Scientist: The target is an Immunity protein 35 domain-containing protein from Burkholderiaceae, with this sequence: MELTAERAKEIAQHAITKAGWDGNDAIVVDEYTQEFDVGWVFYYQSARFLETGEFGFSLVGNAPVFVSRQDGYTAFISYLRPVVESIEAFRACGDANAYQVGKVRLTGWLPGADRVEAIQLVRKFASLSLEGAKQAVDCCLASQNADIDTSDVASAKDLVARLAEIGFLSAVVYRSAVA

The starting nanobody, numbered sequentially, is: QVQLQESGGGLVQAGGSLTLSCAVSGLTFSNYIMGWFRQAPGKEREFVAAIDVSSGKLYYTDSVKGRFTISRDNAKNTVFLQMNSLKPEDTAVYYCAAIRFLTSPSGKPLLPEVYWGQGTQVTVSS

Folding the sequences together gives this model.
């Protein structure tokens, strides 16, 4: 059963309180709550700071809280990247703190997919031999996933976009943030 | 584009001193509170010191009062943290931050807009 925004906020507030921020009077600031199709991101601040404006009470660098709509999965998410990236990580693998790596997974194709161009793109981005690139593309066409290492995340994203233009489905691989 | 570049970290023996610097570009320096935060492994970032660039008002966490001094050079858009009498518990990655509190339509300060540096390691050996 999907959560209401009110129940999700209760879950977030409980997590914030349990985290035990120094001075520990942190409350959700409703004006900044962001809603997405998969859940909510809650922001919070010291109640004393909100009342007084005194910097010494303020929270700075406190991670916002994501609560999923479907089942109440809860995570403090990174403030070091745009929130939409954490939302996309959650959509992709269920871990809102996962991060992309320089690797592309070929996952499928659409009618009219251009095999020859896909091989050329894989060669270019992965620095593979012709044989290696053919093997990766042919594994995908045989309904098996194929992973392709790229030099960085930006190259992985570019490869995904270009493959989509020629009928291949793919995604940048995510790695769990759990240490 | 806003950039904060920390420098000055390193290994030092207990009782020693270090000076951290943070050079800032891409923002109007006087609009910000400039701060230093630190993060030890497995812990959340914690506040160390800050300066309101426009007013000169200073803030320190209790554990560093009397040992650390924050200062700035407005001509160079640079913030400094002088760390004296260092203790092993001061070991952490130190992050520079540029902080501005935005107000709601009701005029209350709400959430900070924060830009962070990449961090510089400070290690204090016993």

Colleague: All structures and binding changes here are computed predictions, unconfirmed by measurement.

Scientist: What happens with Tyr59 to Glu, in the nanobody's CDR2?

Colleague: It is predicted to weaken binding greatly. Tyrosine rests against Phe55, on a target helix, whereas glutamate yields no reliable model of the complex. A charge probably makes a poor replacement for a ring on that hydrophobic surface.

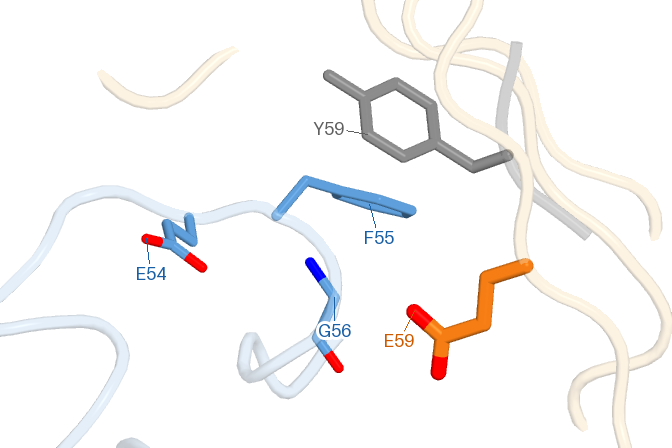
Tyr59 to Glu near target Glu54, Phe55 and Gly56, with the old side chain gray, the new orange and target residues blue. Each close-up shows one of several predicted models, with close polar atoms joined by dashes; the text counts only contacts that most of the models share.

Scientist: And Phe101 to Tyr, in CDR3?

Colleague: This candidate is expected to enhance affinity and becomes the parent, the design that further swaps build on. The ring still lies against target Phe49, Phe55 and Ser58, and adds a hydrogen bond to Ser58. Binder Pro109 leaves target Phe49, but binder Ser104 meets target Tyr32 and binder Ser106 hydrogen-bonds to target Glu31. The benefit may come from the loop settling differently as well as from the hydroxyl.

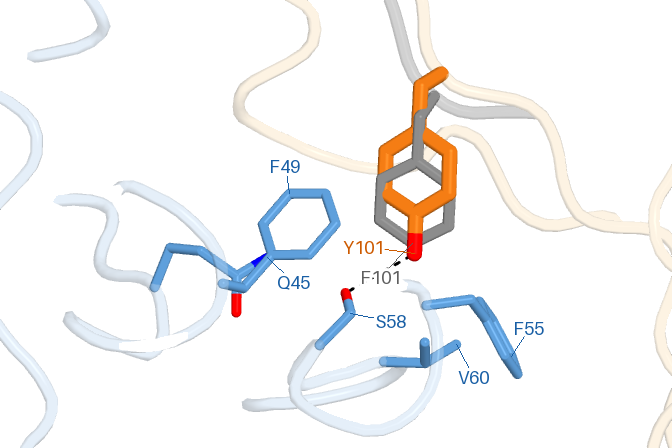
Phe101 to Tyr among target Phe49, Phe55 and Ser58.

Scientist: What about Tyr101 to Ser?

Colleague: It is expected to reduce affinity sharply. Serine only grazes target Phe49, giving up Phe55 and Ser58. Other contacts shift, and a new salt bridge from binder Lys108 to target Glu31 doesn't compensate. A hydroxyl without hydrophobic bulk seems insufficient here.

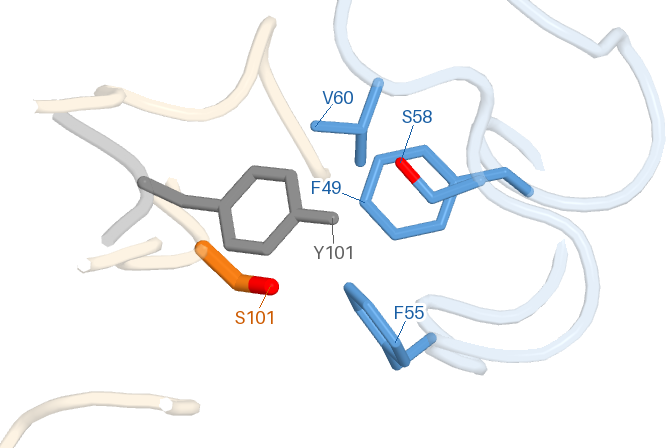
Tyr101 to Ser beside target Phe49, Phe55 and Ser58.

Scientist: How does Pro112 to Leu, also in CDR3, fare?

Colleague: The swap is predicted to weaken binding substantially. Proline sits on target Val60, while leucine contacts Phe49 instead. Binder Tyr101 also loses its contact with target Phe55 and its hydrogen bond to Ser58. Proline's constrained backbone may hold the loop in register.

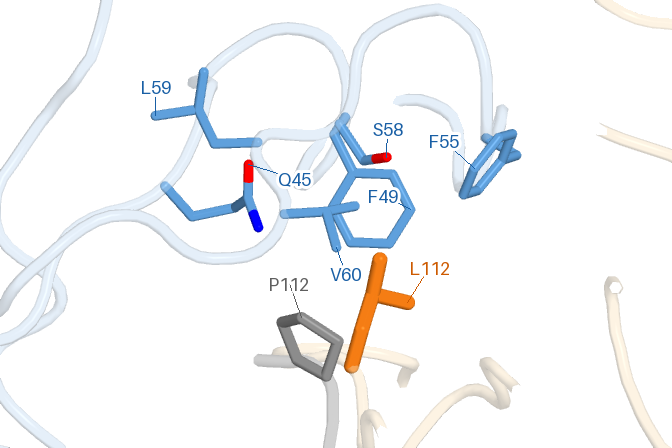
Pro112 to Leu near target Phe49, Phe55 and Val60.

Scientist: Does Val53 to Leu, in CDR2, matter?

Colleague: It is expected to leave affinity about the same, so the parent keeps valine. Neither residue touches the target consistently, so the extra carbon probably has nothing to engage.

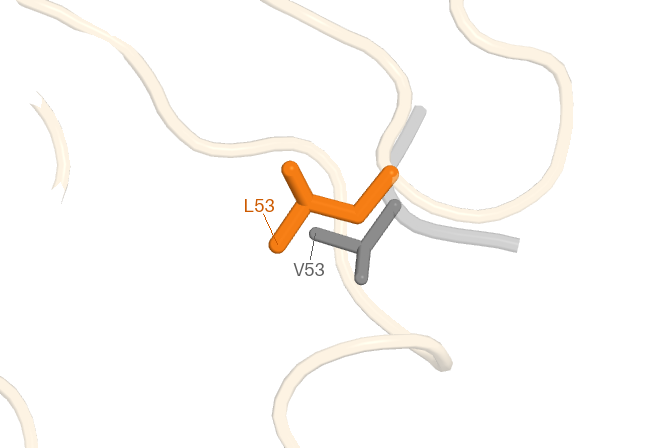
Val53 to Leu, with no target residue near enough to draw.

Scientist: Suppose we swap Tyr101 to Arg?

Colleague: That is predicted to weaken binding severely. Where tyrosine nestles against target Phe49, Phe55 and Ser58, arginine leaves the docking uncertain. Size alone apparently isn't enough, and a charge may be costly to bury here.

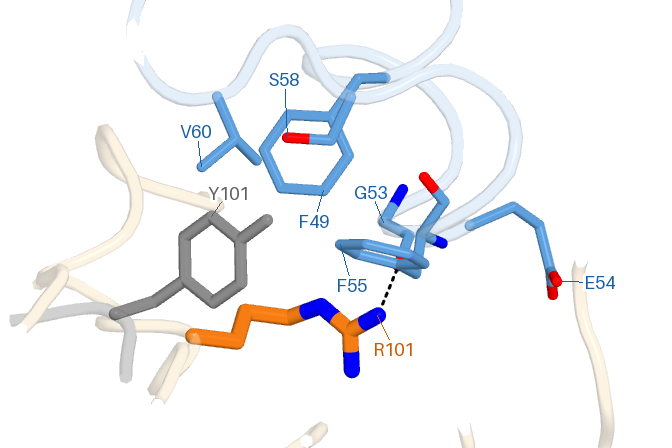
Tyr101 to Arg near target Phe49, Phe55 and Ser58.

Scientist: What does Leu111 to Tyr do in CDR3?

Colleague: This candidate is expected to reduce affinity. Tyrosine keeps leucine's contacts with target Tyr32 and Tyr43 and adds a hydrogen bond to the target's Asn62 backbone. However, binder Ser104 loses target Tyr32, and binder Ser106 loses its bonds to target Glu31. The larger ring may displace that part of the loop.

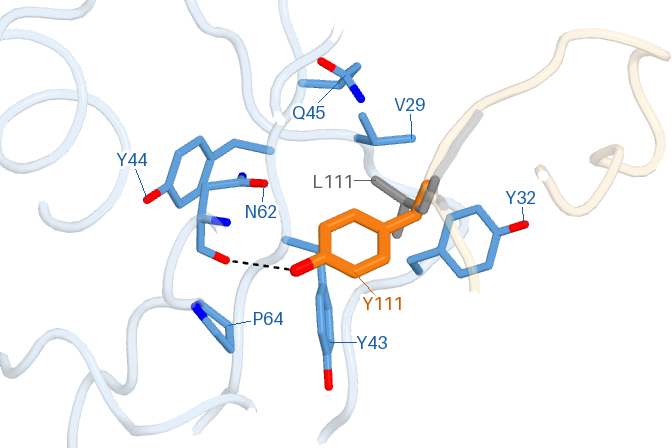
Leu111 to Tyr among target Tyr32, Tyr43 and Asn62.

Scientist: And Leu102 to Pro, in the same loop?

Colleague: It is predicted to strengthen binding, and this candidate becomes the parent, carrying Tyr101 and Pro102. Both leucine and proline merely brush target Tyr32, so contacts don't explain the gain. Proline might stiffen the loop in a useful shape.

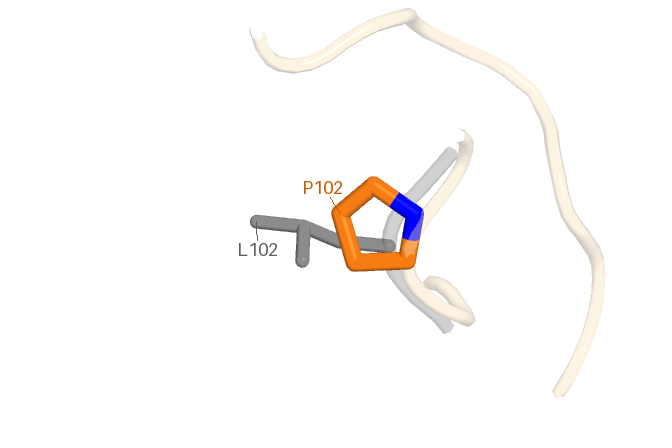
Leu102 to Pro, with no target residue close enough to be shown.

Scientist: What comes of Leu111 to His?

Colleague: It is expected to reduce affinity considerably. Histidine still lies against target Tyr32 and Tyr43, but binder Ser104 and Ser106 lose hydrogen bonds to target Glu31, and Ser104 leaves target Tyr32. Both rings tried here disturb that stretch, suggesting leucine's aliphatic shape fits better.

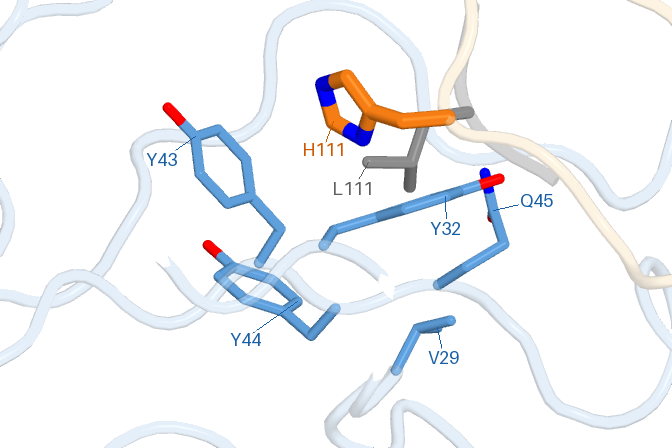
Leu111 to His beside target Tyr32 and Tyr43.

Scientist: How about Ile33 to Glu, in CDR1?

Colleague: The swap is predicted to weaken binding markedly. Glutamate touches target Phe55 as isoleucine does, but the binder's framework Phe47 loses contact with that ring. A carboxylate probably disrupts the hydrophobic lining around it.

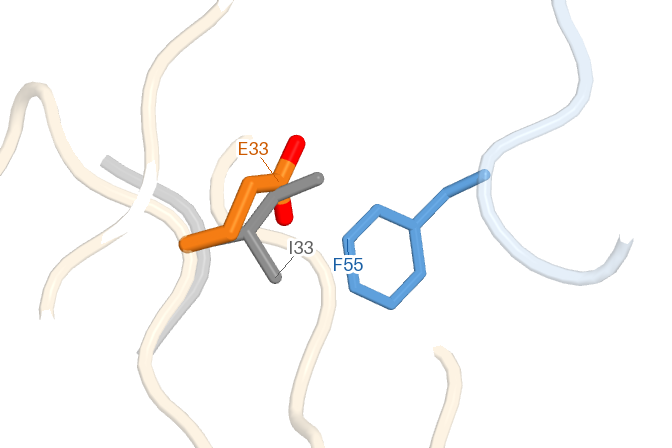
Ile33 to Glu next to target Phe55.

Scientist: What happens with Tyr101 to Leu?

Colleague: Predicted affinity hardly changes, and tyrosine stays. Leucine keeps target Phe49 and Phe55 but loses Ser58. Binder Pro109 and Leu111 gain contacts, while Ser104 loses its own and the salt bridge from binder Lys57 to target Glu54 disappears. So neither an aromatic ring nor the Ser58 hydrogen bond looks essential; bulky hydrophobic packing seems the common requirement.

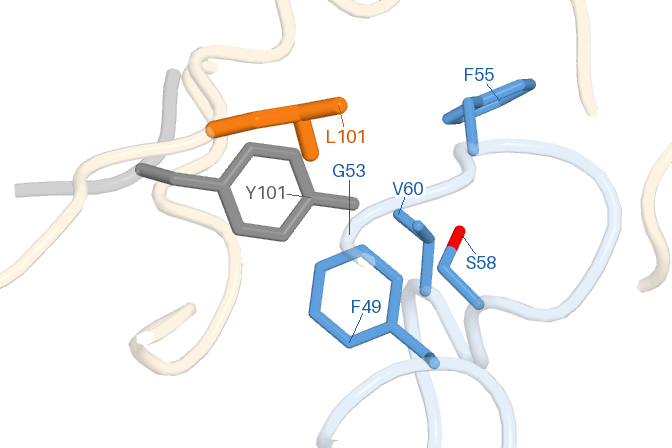
Tyr101 to Leu among target Phe49, Phe55 and Ser58.

Scientist: And Tyr59 to Arg?

Colleague: It is expected to reduce affinity greatly. Tyrosine covers target Phe55 and Gly56. Arginine still touches Phe55, and adds a salt bridge to target Asp22 and hydrogen bonds to the Gly56 and Ser58 backbone. Yet binder Phe47 and Ile99 both lose target Phe55, and that packing seems worth more than the new polar links.

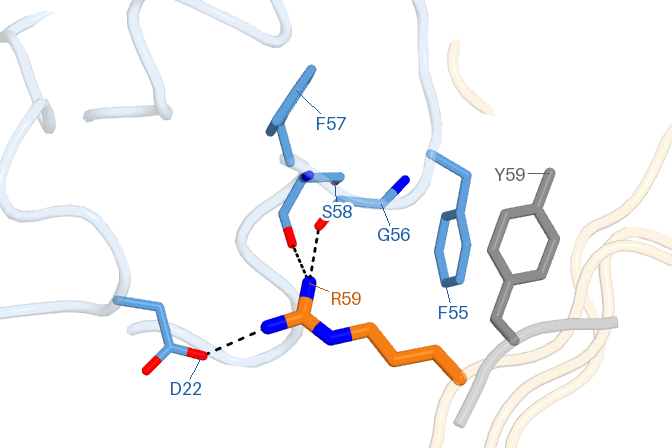
Tyr59 to Arg near target Asp22, Phe55, Gly56 and Ser58.

Scientist: What about Tyr59 to Leu?

Colleague: This is predicted to weaken binding, though less drastically than the charged swaps there. Leucine keeps target Phe55 but misses Gly56, and a new contact between binder Val114 and target Val60 doesn't make up for it. Tyrosine's broad, flat ring probably covers this surface better.

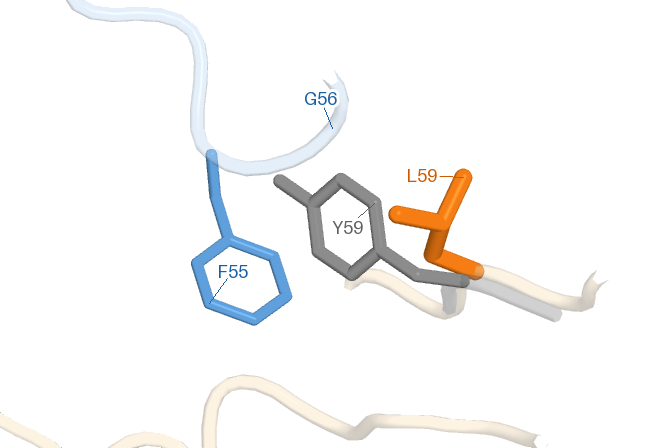
Tyr59 to Leu beside target Phe55 and Gly56.

Scientist: How does Ile99 to Asn, in CDR3, fare?

Colleague: It is expected to reduce affinity steeply. Isoleucine spans target Phe55 and Val60, but with asparagine no dependable arrangement emerges. A polar amide likely cannot join those two nonpolar side chains.

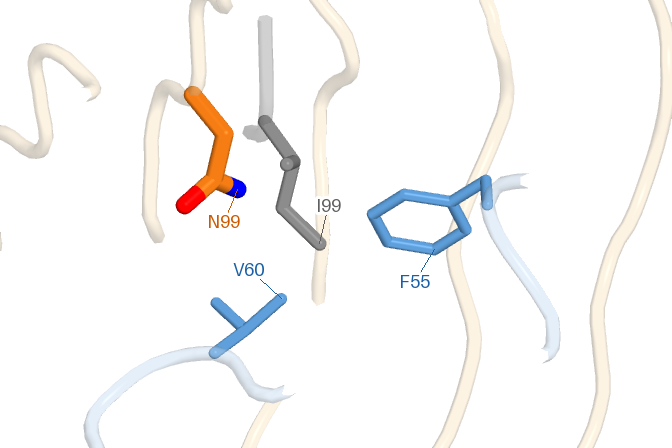
Ile99 to Asn near target Phe55 and Val60.

Scientist: And Val114 to Lys, further along CDR3?

Colleague: That candidate is predicted to weaken binding a great deal. Valine makes only glancing contact with target Val60, yet lysine leaves the complex without a trustworthy model. So light a contact hardly explains the loss; perhaps the long, charged chain is unwelcome beside Val60.

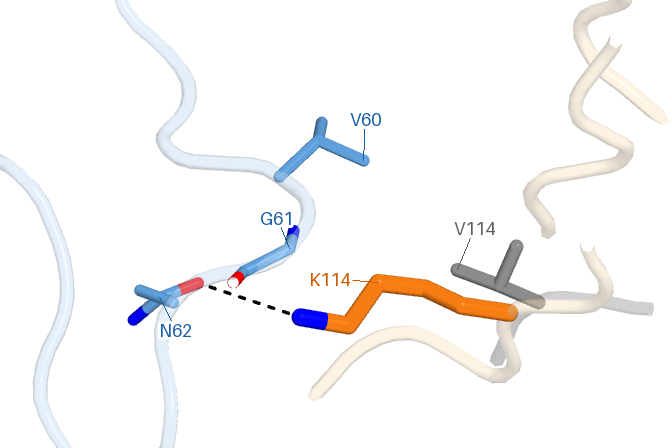
Val114 to Lys near target Val60, Gly61 and Asn62.

Scientist: What does Leu110 to Ser do in that loop?

Colleague: Affinity is expected to stay roughly level, and leucine is retained. Serine gives up packing against target Val29, Glu31, Tyr32 and Leu50, but keeps the backbone hydrogen bond to target Gln45. The main chain may matter more here than the side chain.

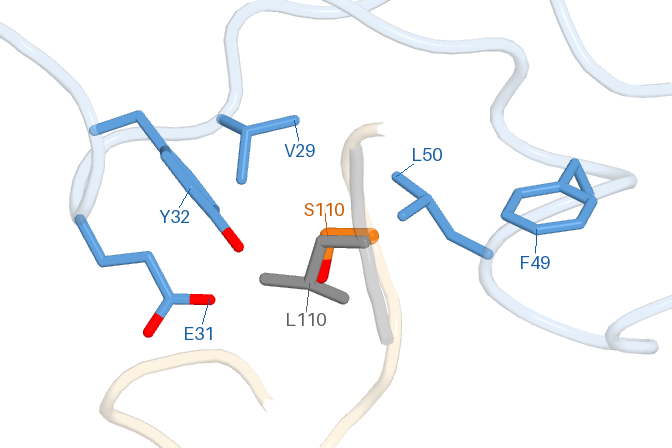
Leu110 to Ser near target Val29, Glu31, Tyr32 and Leu50.

Scientist: Which design comes out best overall?

Colleague: The one carrying Phe101 to Tyr and Leu102 to Pro. It is predicted to bind far more strongly than the starting nanobody, with moderate confidence in the modelled interface. Its sequence is: QVQLQESGGGLVQAGGSLTLSCAVSGLTFSNYIMGWFRQAPGKEREFVAAIDVSSGKLYYTDSVKGRFTISRDNAKNTVFLQMNSLKPEDTAVYYCAAIRYPTSPSGKPLLPEVYWGQGTQVTVSS

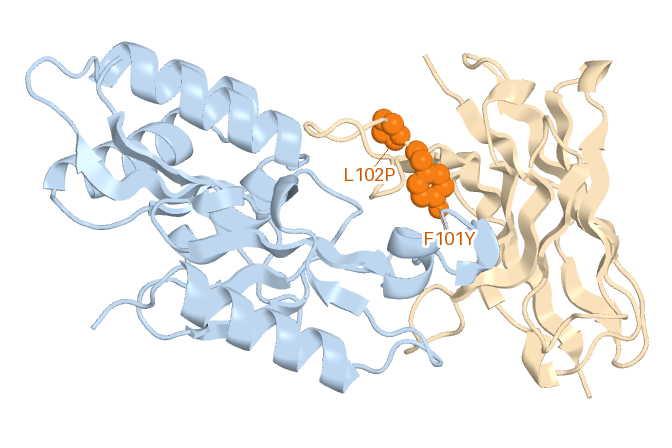
The final complex, with the target pale blue, the binder pale orange and the side chains of Tyr101 and Pro102 as orange spheres.

Scientist: So what does this target want from a binder?

Colleague: The predictions favor a hydrophobic enclosure for target Phe55, built from binder Ile33, Phe47, Ala50, Tyr59, Ile99 and Tyr101. Position 59 does best with tyrosine, 33 and 99 with their nonpolar isoleucines, and 101 with tyrosine or leucine reaching target Phe49 too. Target Val60 is met by binder Phe37, Ile99 and Pro112, while binder Leu111 suits target Tyr32 and Tyr43. Prolines at binder positions 102 and 112 are favored, possibly for loop shape, and positions 53 and 110 tolerate the swaps tried.

The predictions argue against charges at binder positions 33, 59, 101 and 114, small polar residues at 99 and 101, and rings at 111. They also suggest that a new hydrogen bond or salt bridge is a poor trade when it disturbs the surrounding fit.